# Reshaping a helical minibinder against a DUF222 protein

Our target is a DUF222 domain-containing protein from Actinomycetospora, possibly just one domain of it: MSERGVGVVERELLDRARDAEIARRRDHYRRLELVAELDRQGVAACTGDRGVDRLLQVQWNLDKAQVQRLVDEAADLIARRSLQGEPLPPRLPCAAAVAAEGAIGPEHIVVIRRTMARLDRVDGLDPEDWVEAERSLAEQAVLLPPAALTKYAAAVLARLDPDGVAPPEGEDRCDELHVVRRRDGRLDFK

Our starting design is a 66-residue minibinder: QEEEEERRERLRAAFESAARFLRRFGSEEKVEKFEKSYERFFDGPDGRSSEEVLDDLAEAAADAFV

Predicted starting complex, target first:
């Protein structure tokens, strides 16, 4: 019948591999939850450290850049609390939801966070456009690899922040869903 | 086959999601042009990788937002 068919054994292995990747992505989100909780509980004060970022560098033997990324991601993706203790949603609720499910990876998260940070600086941006841009980016992140998501995000920026998007030198500016960096290839993130 | 069908469904979902967002900002004409380009990307030449097809799709979507 089919020499190229995927049999039961191959499908089961594919499913196991997919589940393992999802679990890895969920564990990343769990790490962010723990970072946020360490900060909220003031654990650094109990250990004599000046903040959760220093605590993690020392106690967990991590580089400053690794810790800063974890802290910054937690600030965007983990539910917050007001000074009165009231629950607040994550700053990026749509991205947080798909990250918590393990549906997107760390590189997708970087793209979404960078894009939304740029949109946060757009004076006069319609709040509904901000919400829909984040929703669209989260939806695309589930479906596209990070390089394609980057192109999509660049197009969103070009549309929503035409005056504030300064093209990096060497960038081929595009005003569509994905502003592509054809001169730099597909993997130029910040 | 099931793997190829899943891939095509995923690409279709990406295309439809992008069109939904495009509809917020673009004219109905641009949205229609973007939606009509769908089949060209899935009838692409043999031998292109999934990454190449996704890059081309993203690039065409970006052009349609102009």
């Amino acid at each position: 019948m089919s020499e190229r068919g995927v049999g039961v054994v191959e499908r089961e292995l594919l499913d196991r591999a997919r589940d393992a990747e999802i679990a890895r992505r969920r564990d990343h989100y769990r790490r962010l939850e723990l970072v946020a909780e360490l900060d909220r509980q003031g654990v650094a004060a109990c250990t004599g450290d000046r903040g959760v970022d220093r605590l993690l560098q020392v106690q967990w033997n991590l580089d400053k850049a690794q810790v800063q990324r974890l802290v910054d991601e937690a600030a965007d993706l983990i539910a917050r609390r007001s000074l009165q203790g009231e629950p607040l949603p994550p700053r990026l609720p749509c991205a947080a939801a798909v990250a918590a499910e393990g549906a997107i990876g760390p590189e997708h998260i970087v793209v979404i966070r960078r894009t939304m940070a740029r949109l946060d600086r757009v004076d006069g941006l319609d709040p509904e456009d901000w919400v829909e841009a984040e929703r669209s980016l989260a939806e695309q992140a589930v479906l596209l690899p990070p390089a394609a998501l980057t192109k999509y995000a660049a197009a969103v920026l070009a549309r929503l922040d035409p005056d504030g998007v300064a093209p990096p030198e060497g960038e081929d500016r595009c005003d569509e869903l994905h502003v592509v960096r054809r001169r730099d290839g597909r993997l130029d993130f910040k | 086959q099931e793997e190829e069908e899943e891939r095509r469904e995923r690409l279709r979902a990406a295309f439809e999601s992008a069109a939904r967002f495009l509809r917020r900002f673009g004219s109905e004409e641009k949205v229609e042009k973007f939606e009509k380009s769908y089949e060209r990307f899935f009838d692409g030449p043999d031998g292109r990788s999934s990454e190449e097809v996704l890059d081309d799709l993203a690039e065409a979507a970006a052009d349609a937002f102009v």

The site is mostly helical and spans target residues Glu128 to Leu160, with Val6, Arg11 and Leu14 joining from the N-terminus. It offers acids at Asp129 and Glu139, bases at Lys151 and Arg159, and nonpolar surface around Leu143, Leu144 and Tyr152. The binder lays its first and third helices against it. Every structure and binding effect we discuss comes from computation, not measurement.

## Contacts along both binder helices

We begin with Glu2 to Asp, Ala14 to Lys and Ala62 to His, which together are predicted to impair binding severely. In the starting design, Glu2 pairs with the target's Arg11, Ala14 nestles against Leu143 and Leu144, and Ala62 grazes Ala155. The variant has no reliable pose, so we can only suspect that a long, charged lysine sits badly against leucines.

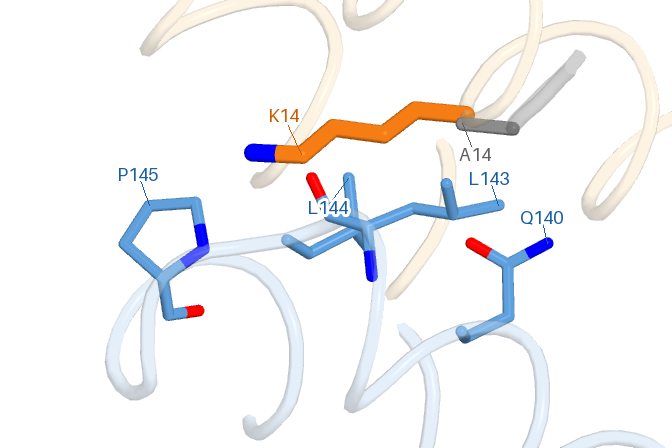
Ala14 to Lys, laid onto the earlier pose near Gln140, Leu143 and Leu144, with the old side chain gray, the new one orange and target residues blue. In every panel, a dashed line is a polar contact in that particular model; some don't hold up in repeat predictions, and the text doesn't count them.

Phe65 to Tyr, on its own, is predicted to impair binding. This third-helix ring only brushes the target's Arg159, and adding a hydroxyl leaves the pose uncertain. The contacts do not tell us why.

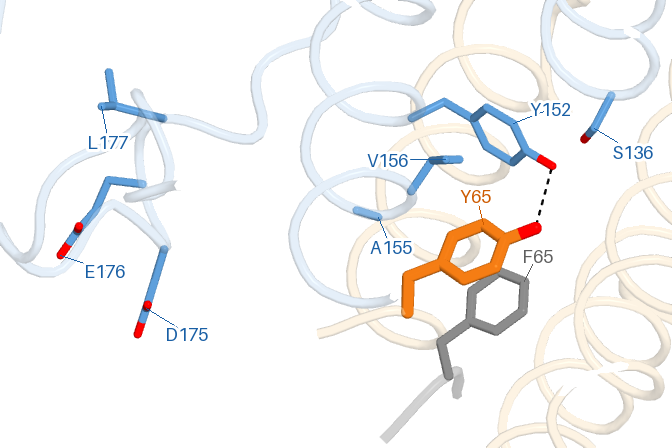
Phe65 to Tyr near the target's Tyr152, Ala155 and Val156.

Combine Phe25 to Tyr, Ala61 to Gly and Phe65 to Met, and predicted binding is greatly impaired. Phe25 normally rests on the target's Asp129, Arg159 and Leu160, while Ala61 makes no lasting contact. Glycine could loosen the third helix, but without a trustworthy pose we cannot separate the substitutions.

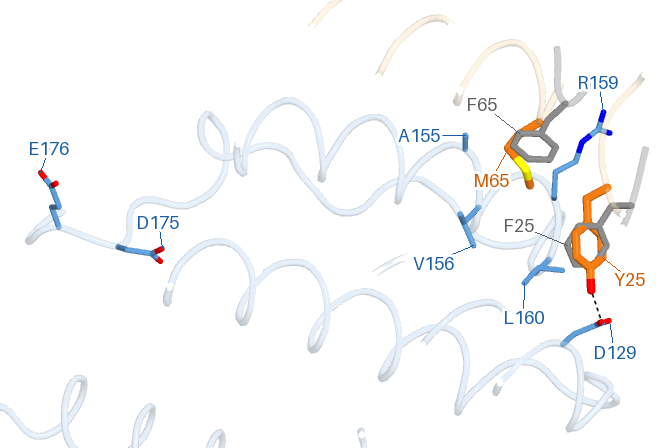
Phe25 to Tyr and Phe65 to Met, with the target's Asp129, Arg159 and Leu160.

Ala13 to Glu with Arg20 to Leu is also predicted to impair binding sharply. No dependable pose emerges, though chemistry suggests two costs: a charge arrives beside the target's Leu143, and leucine cannot keep the salt bridge to Glu139.

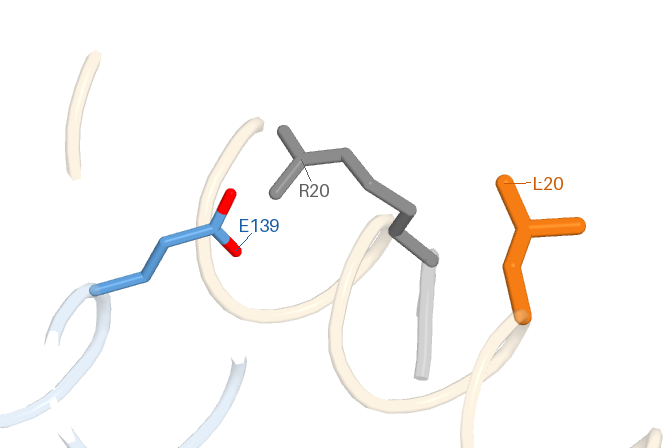
Arg20 to Leu beside the target's Glu139.

Next come Ala13 to Trp, Ser17 to Tyr and Ala64 to Asn, predicted to impair binding heavily. Ala13 lies against the target's Leu143, Ser17 hydrogen-bonds to Glu139 and Gln140, and Ala64 has no steady partner. Two large rings may crowd the first helix's contact face, though the variant's placement is unresolved.

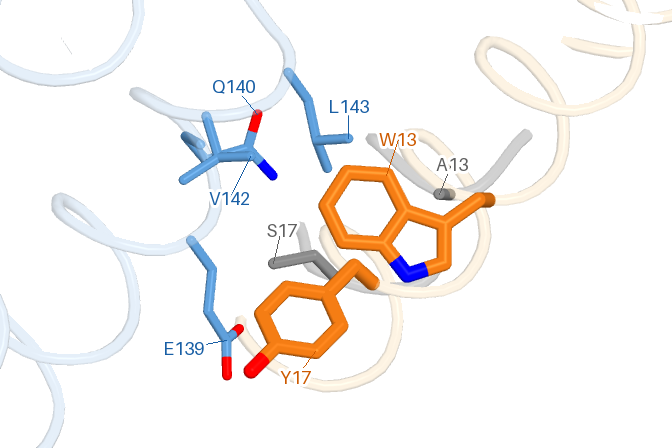
Ser17 to Tyr and Ala13 to Trp, laid onto the earlier pose near the target's Glu139, Gln140 and Leu143.

With Arg24 to Glu, Ala58 to Arg and Glu59 to Leu, predicted binding is impaired. Arg24 pairs with the target's Glu128 and Asp129, Ala58 touches Lys151, and Glu59 has no regular contact. The new pose is uncertain, but the first two substitutions would each bring like charges together.

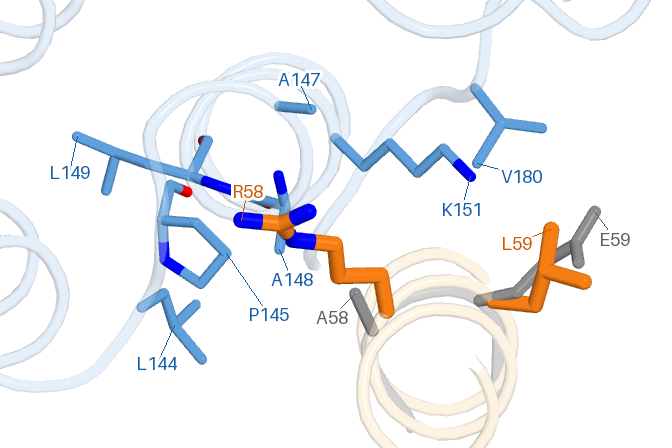
Ala58 to Arg and Glu59 to Leu, laid onto the earlier pose near the target's Ala148 and Lys151.

## The third helix and its neighbours

Ala62 to Gly plus Ala64 to Leu is predicted to impair binding. Neither alanine contributes much contact, and the variant cannot be placed confidently. Glycine's poor helix propensity is one possible cause.

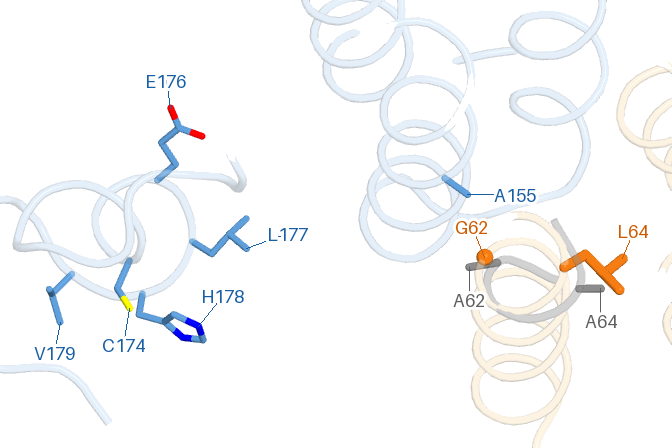
Ala62 to Gly and Ala64 to Leu near the target's Ala155 and Leu177.

Gln1 to Asn, Gly47 to Pro and Ala61 to Phe are together predicted to improve binding. Positions 1 and 47 lie in loops and engage the target neither before nor after. Phe61, however, reaches the target's Leu144 and Tyr152, although binder Asp55 loses its salt bridge to Lys151. Burying the ring is a plausible explanation, but it is not tested alone. All three substitutions carry forward into the current lead.

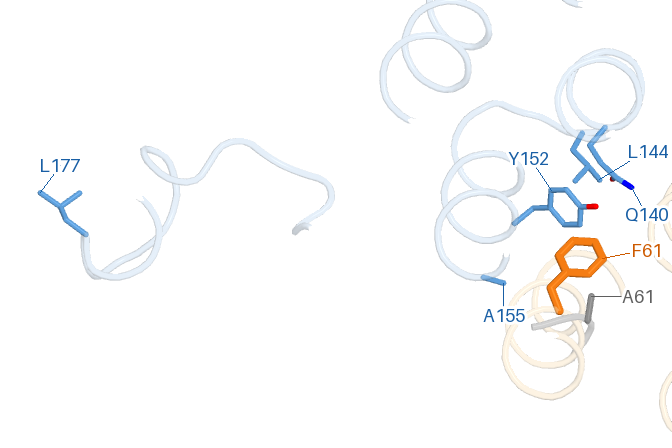
Ala61 to Phe beside the target's Leu144 and Tyr152.

On that background, Ala18 to Pro, Arg20 to Gln and Phe65 to Met are predicted to impair binding drastically, leaving no credible pose. Proline probably disrupts the first helix, and glutamine gives up the charge facing the target's Glu139. Phe65, which now lies on Tyr152 and Ala155, also loses its ring.

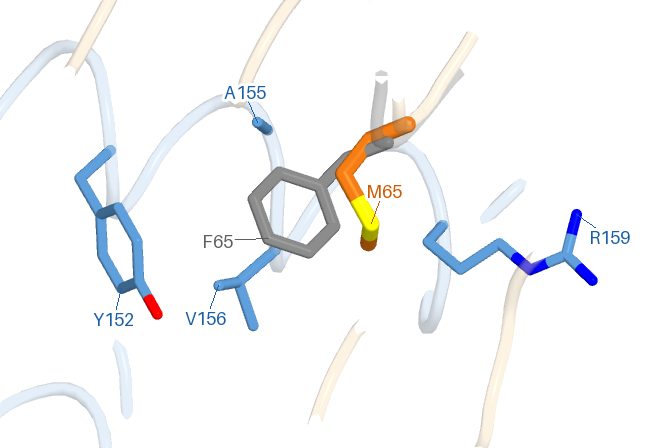
Phe65 to Met near the target's Tyr152, Ala155 and Arg159.

For Ala14 to His with Ala58 to Tyr, the prediction is strongly impaired binding. His14 keeps alanine's contacts and adds a hydrogen bond to the target's Gln140. Tyr58 leaves Lys151 for Leu144 and Ala148, while binder Leu54 comes off Pro145. Perhaps the extra bulk disturbs the fit; new contacts alone do not make a better design.

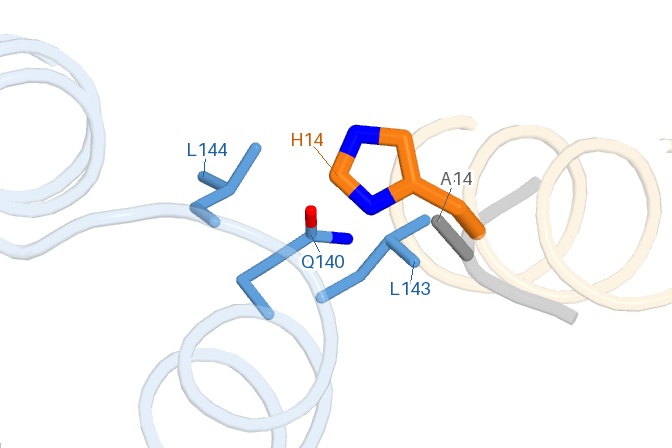
Ala14 to His with the target's Gln140, Leu143 and Leu144.

Now take Ala64 to Leu by itself: it is predicted to improve binding greatly. Leucine reaches the target's Ala155, which alanine did not, and Phe61 gains contact with Lys151. Binder Ser17 loses its bond to Gln140, and Ala58 eases away from Lys151. The added nonpolar packing seems to outweigh those losses. Leu64 fared differently earlier, but then it had Gly62 alongside and no Phe61. This variant becomes the current lead.

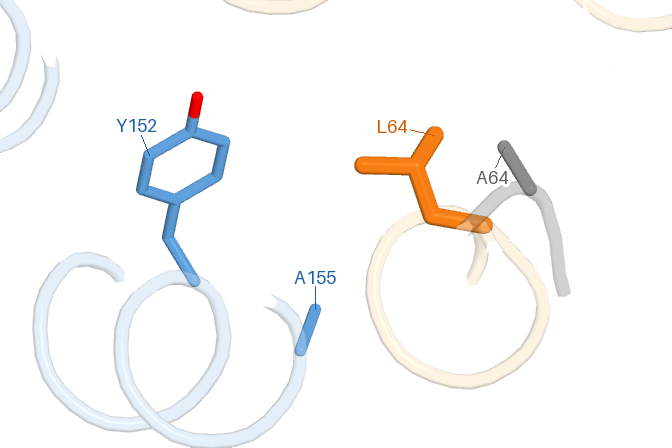
Ala64 to Leu near the target's Tyr152 and Ala155.

Arg10 to Lys, Ala58 to Leu and Phe65 to Ala leave predicted binding about the same. Leu58 settles against the target's Ala148, Lys151 and Tyr152, while Lys10 only skims Leu143 and Ala65 skims Ala155 and Arg159. The pose shifts, and binder Phe21 trades Glu132 and Ser136 for Arg159. Gains and losses apparently cancel, and the current lead stays.

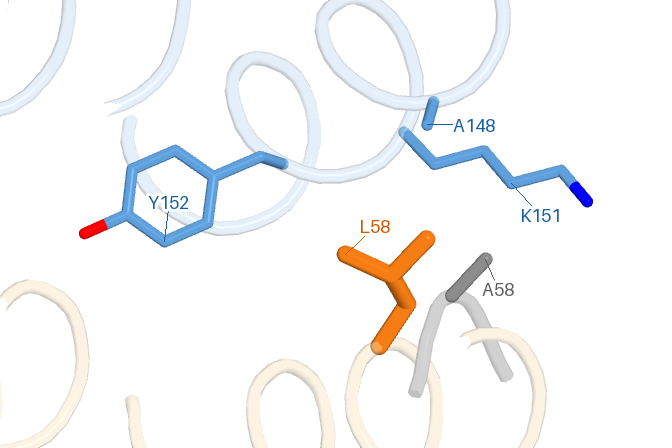
Ala58 to Leu against the target's Ala148, Lys151 and Tyr152.

## The first helix and the binder's ends

Glu3 to Leu, Ser17 to Phe and Phe65 to Leu are predicted to impair binding substantially. Leu3 meets the target's Val6 and Leu14, and Leu65 keeps Ala155 but loses Arg159. Phe17 lies on Glu139 and Leu143 without serine's hydrogen bond. Covering a carboxylate with a nonpolar ring may be costly.

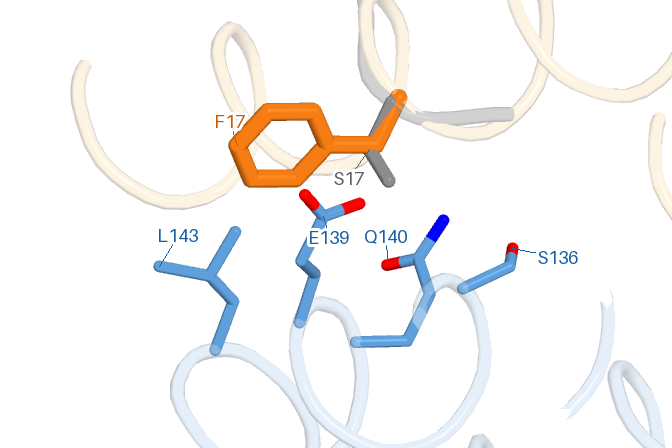
Ser17 to Phe near the target's Glu139, Gln140 and Leu143.

A large impairment of binding is likewise predicted for Ala18 to Arg, Arg20 to His and Ala62 to Gly. We get no reliable pose. Arginine may not fit by the target's Gln140 and Tyr152, histidine is a poor partner for Glu139, and glycine may weaken the helix.

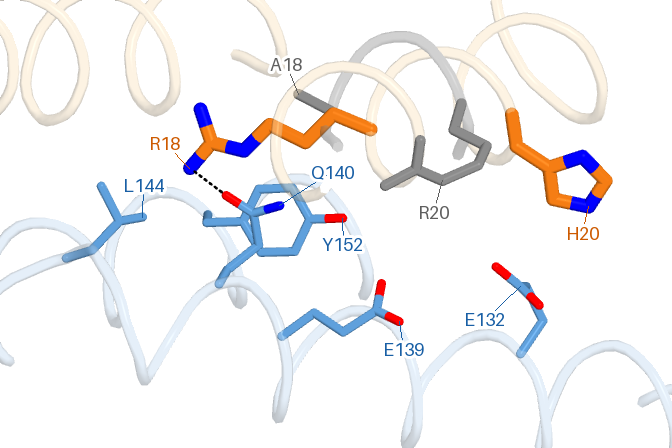
Ala18 to Arg and Arg20 to His near the target's Glu139, Gln140 and Tyr152.

Pairing Glu3 to Leu with Phe65 to Ala is predicted to improve binding. Where glutamate grazed the target's Val6, Leu3 rests on Val6 and Arg11. Ala65 contacts Ala154 in place of Ala155 and Arg159. Elsewhere, binder Glu28 forms a salt bridge with Arg159, perhaps because the ring has gone, and Ala18 settles on Tyr152. Both substitutions appeared earlier in other company without a gain, so the credit goes to the pair, which joins the current lead.

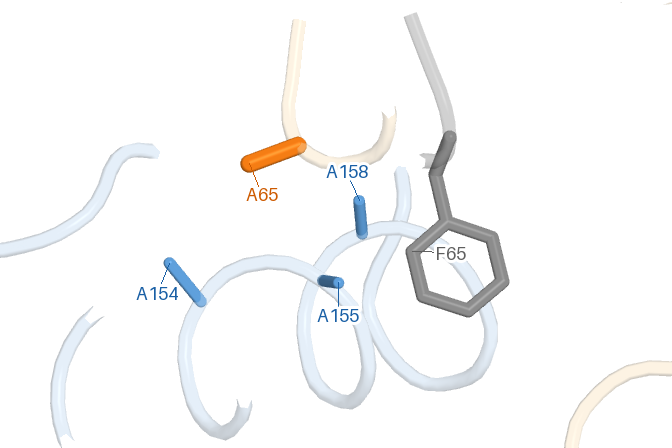
Phe65 to Ala, with the old binder laid onto the new pose near the target's Ala154, Ala155 and Ala158.

## The nonpolar contacts

Leu54 to Ala with Phe61 to Ile is predicted to impair binding markedly. Ala54 no longer reaches the target's Pro145, and Ile61 keeps Tyr152 but loses Leu144 and Lys151. The pose shifts and Glu28's salt bridge breaks, suggesting that the larger side chains help seat the binder.

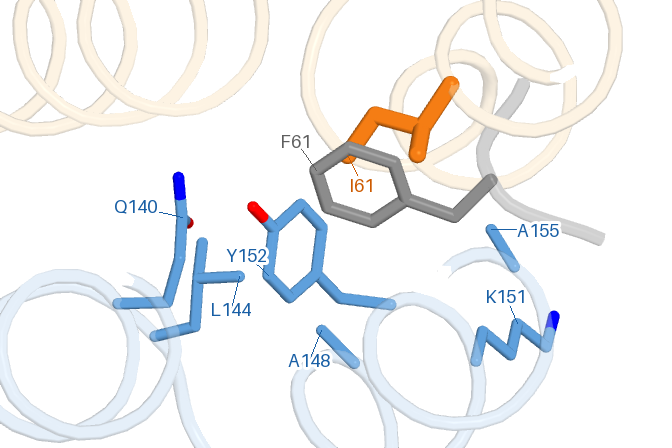
Phe61 to Ile near the target's Leu144, Lys151 and Tyr152.

Leu3 to Glu, Arg10 to Leu and Leu11 to Tyr are predicted to impair binding considerably. Glu3 pairs with the target's Arg11 but lets go of Val6, while binder Glu6 and Glu28 lose their salt bridges. Leu10 slackens against Leu143, and Tyr11 gains contact with Leu144. The new interactions apparently fail to repay the lost ones.

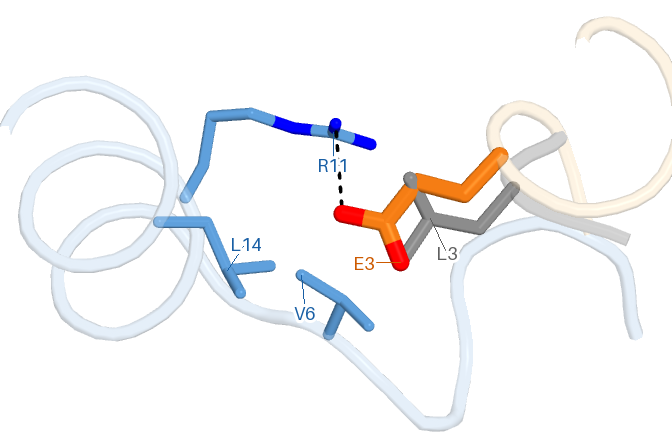
Leu3 to Glu with the target's Val6, Arg11 and Leu14.

With Arg10 to Gly and Phe25 to Leu, predicted binding is essentially unchanged. Gly10 hardly reaches the target's Leu143, and Leu25 holds Arg159 and Leu160 but not Asp129. Binder Arg24 and Leu64 gain packing, while Ala13 and Phe61 lose some and Arg20 loses its salt bridge. That bridge may therefore be dispensable here. The current lead stays.

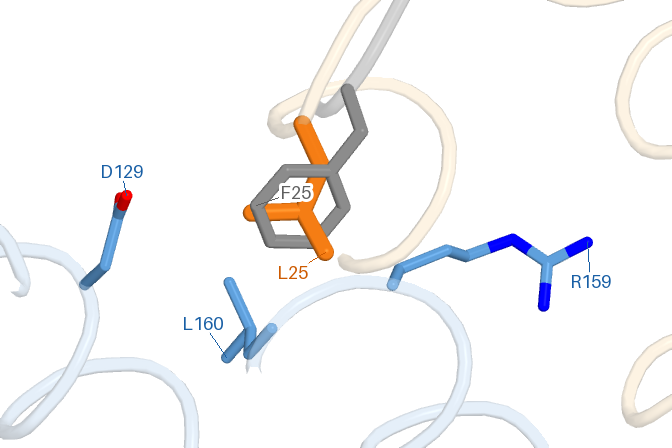
Phe25 to Leu near the target's Asp129, Arg159 and Leu160.

## What this target wants

The best design carries Asn1, Leu3, Pro47, Phe61, Leu64 and Ala65. It has a confidently modelled interface and is predicted to bind far better than the start.

Its sequence is: NELEEERRERLRAAFESAARFLRRFGSEEKVEKFEKSYERFFDGPDPRSSEEVLDDLAEAFADLAV

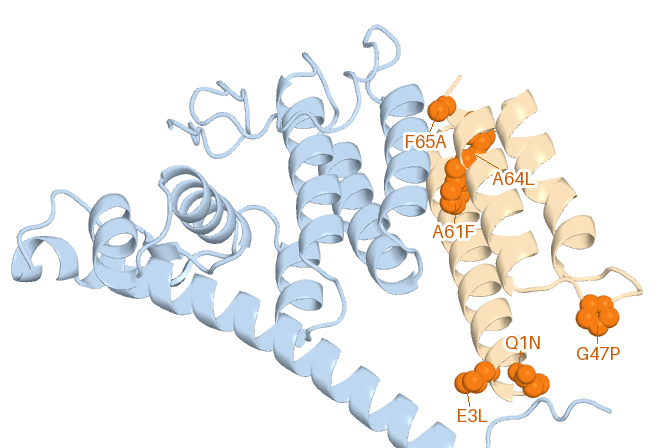
The whole final complex, with the target pale blue, the binder pale orange and side chains that differ from the start as orange spheres.

On the binder's third helix, the predictions favor Leu54 on the target's Pro145 and an aromatic ring at 61 across Leu144, Lys151 and Tyr152. Leucine at 64 is the one gain shown in isolation; in the best design its backbone hydrogen-bonds to Arg159. A small residue at 65 works when paired with Leu3.

On the first helix, they favor keeping alanines at 13, 14 and 18, a small hydrogen-bonding residue at 17, and nonpolar side chains at 21 and 25, though position 21 is never varied. Complementary charges complete the interface: binder Arg20 and Arg24 face Glu139 and Asp129, while binder Glu6 and Glu28 face Arg11 and Arg159.

Since most substitutions come in groups, the cautions are tentative. The predictions favor avoiding bulk at 13, 14, 17 and 18, like charges facing each other, proline within the first helix, and glycine in the third.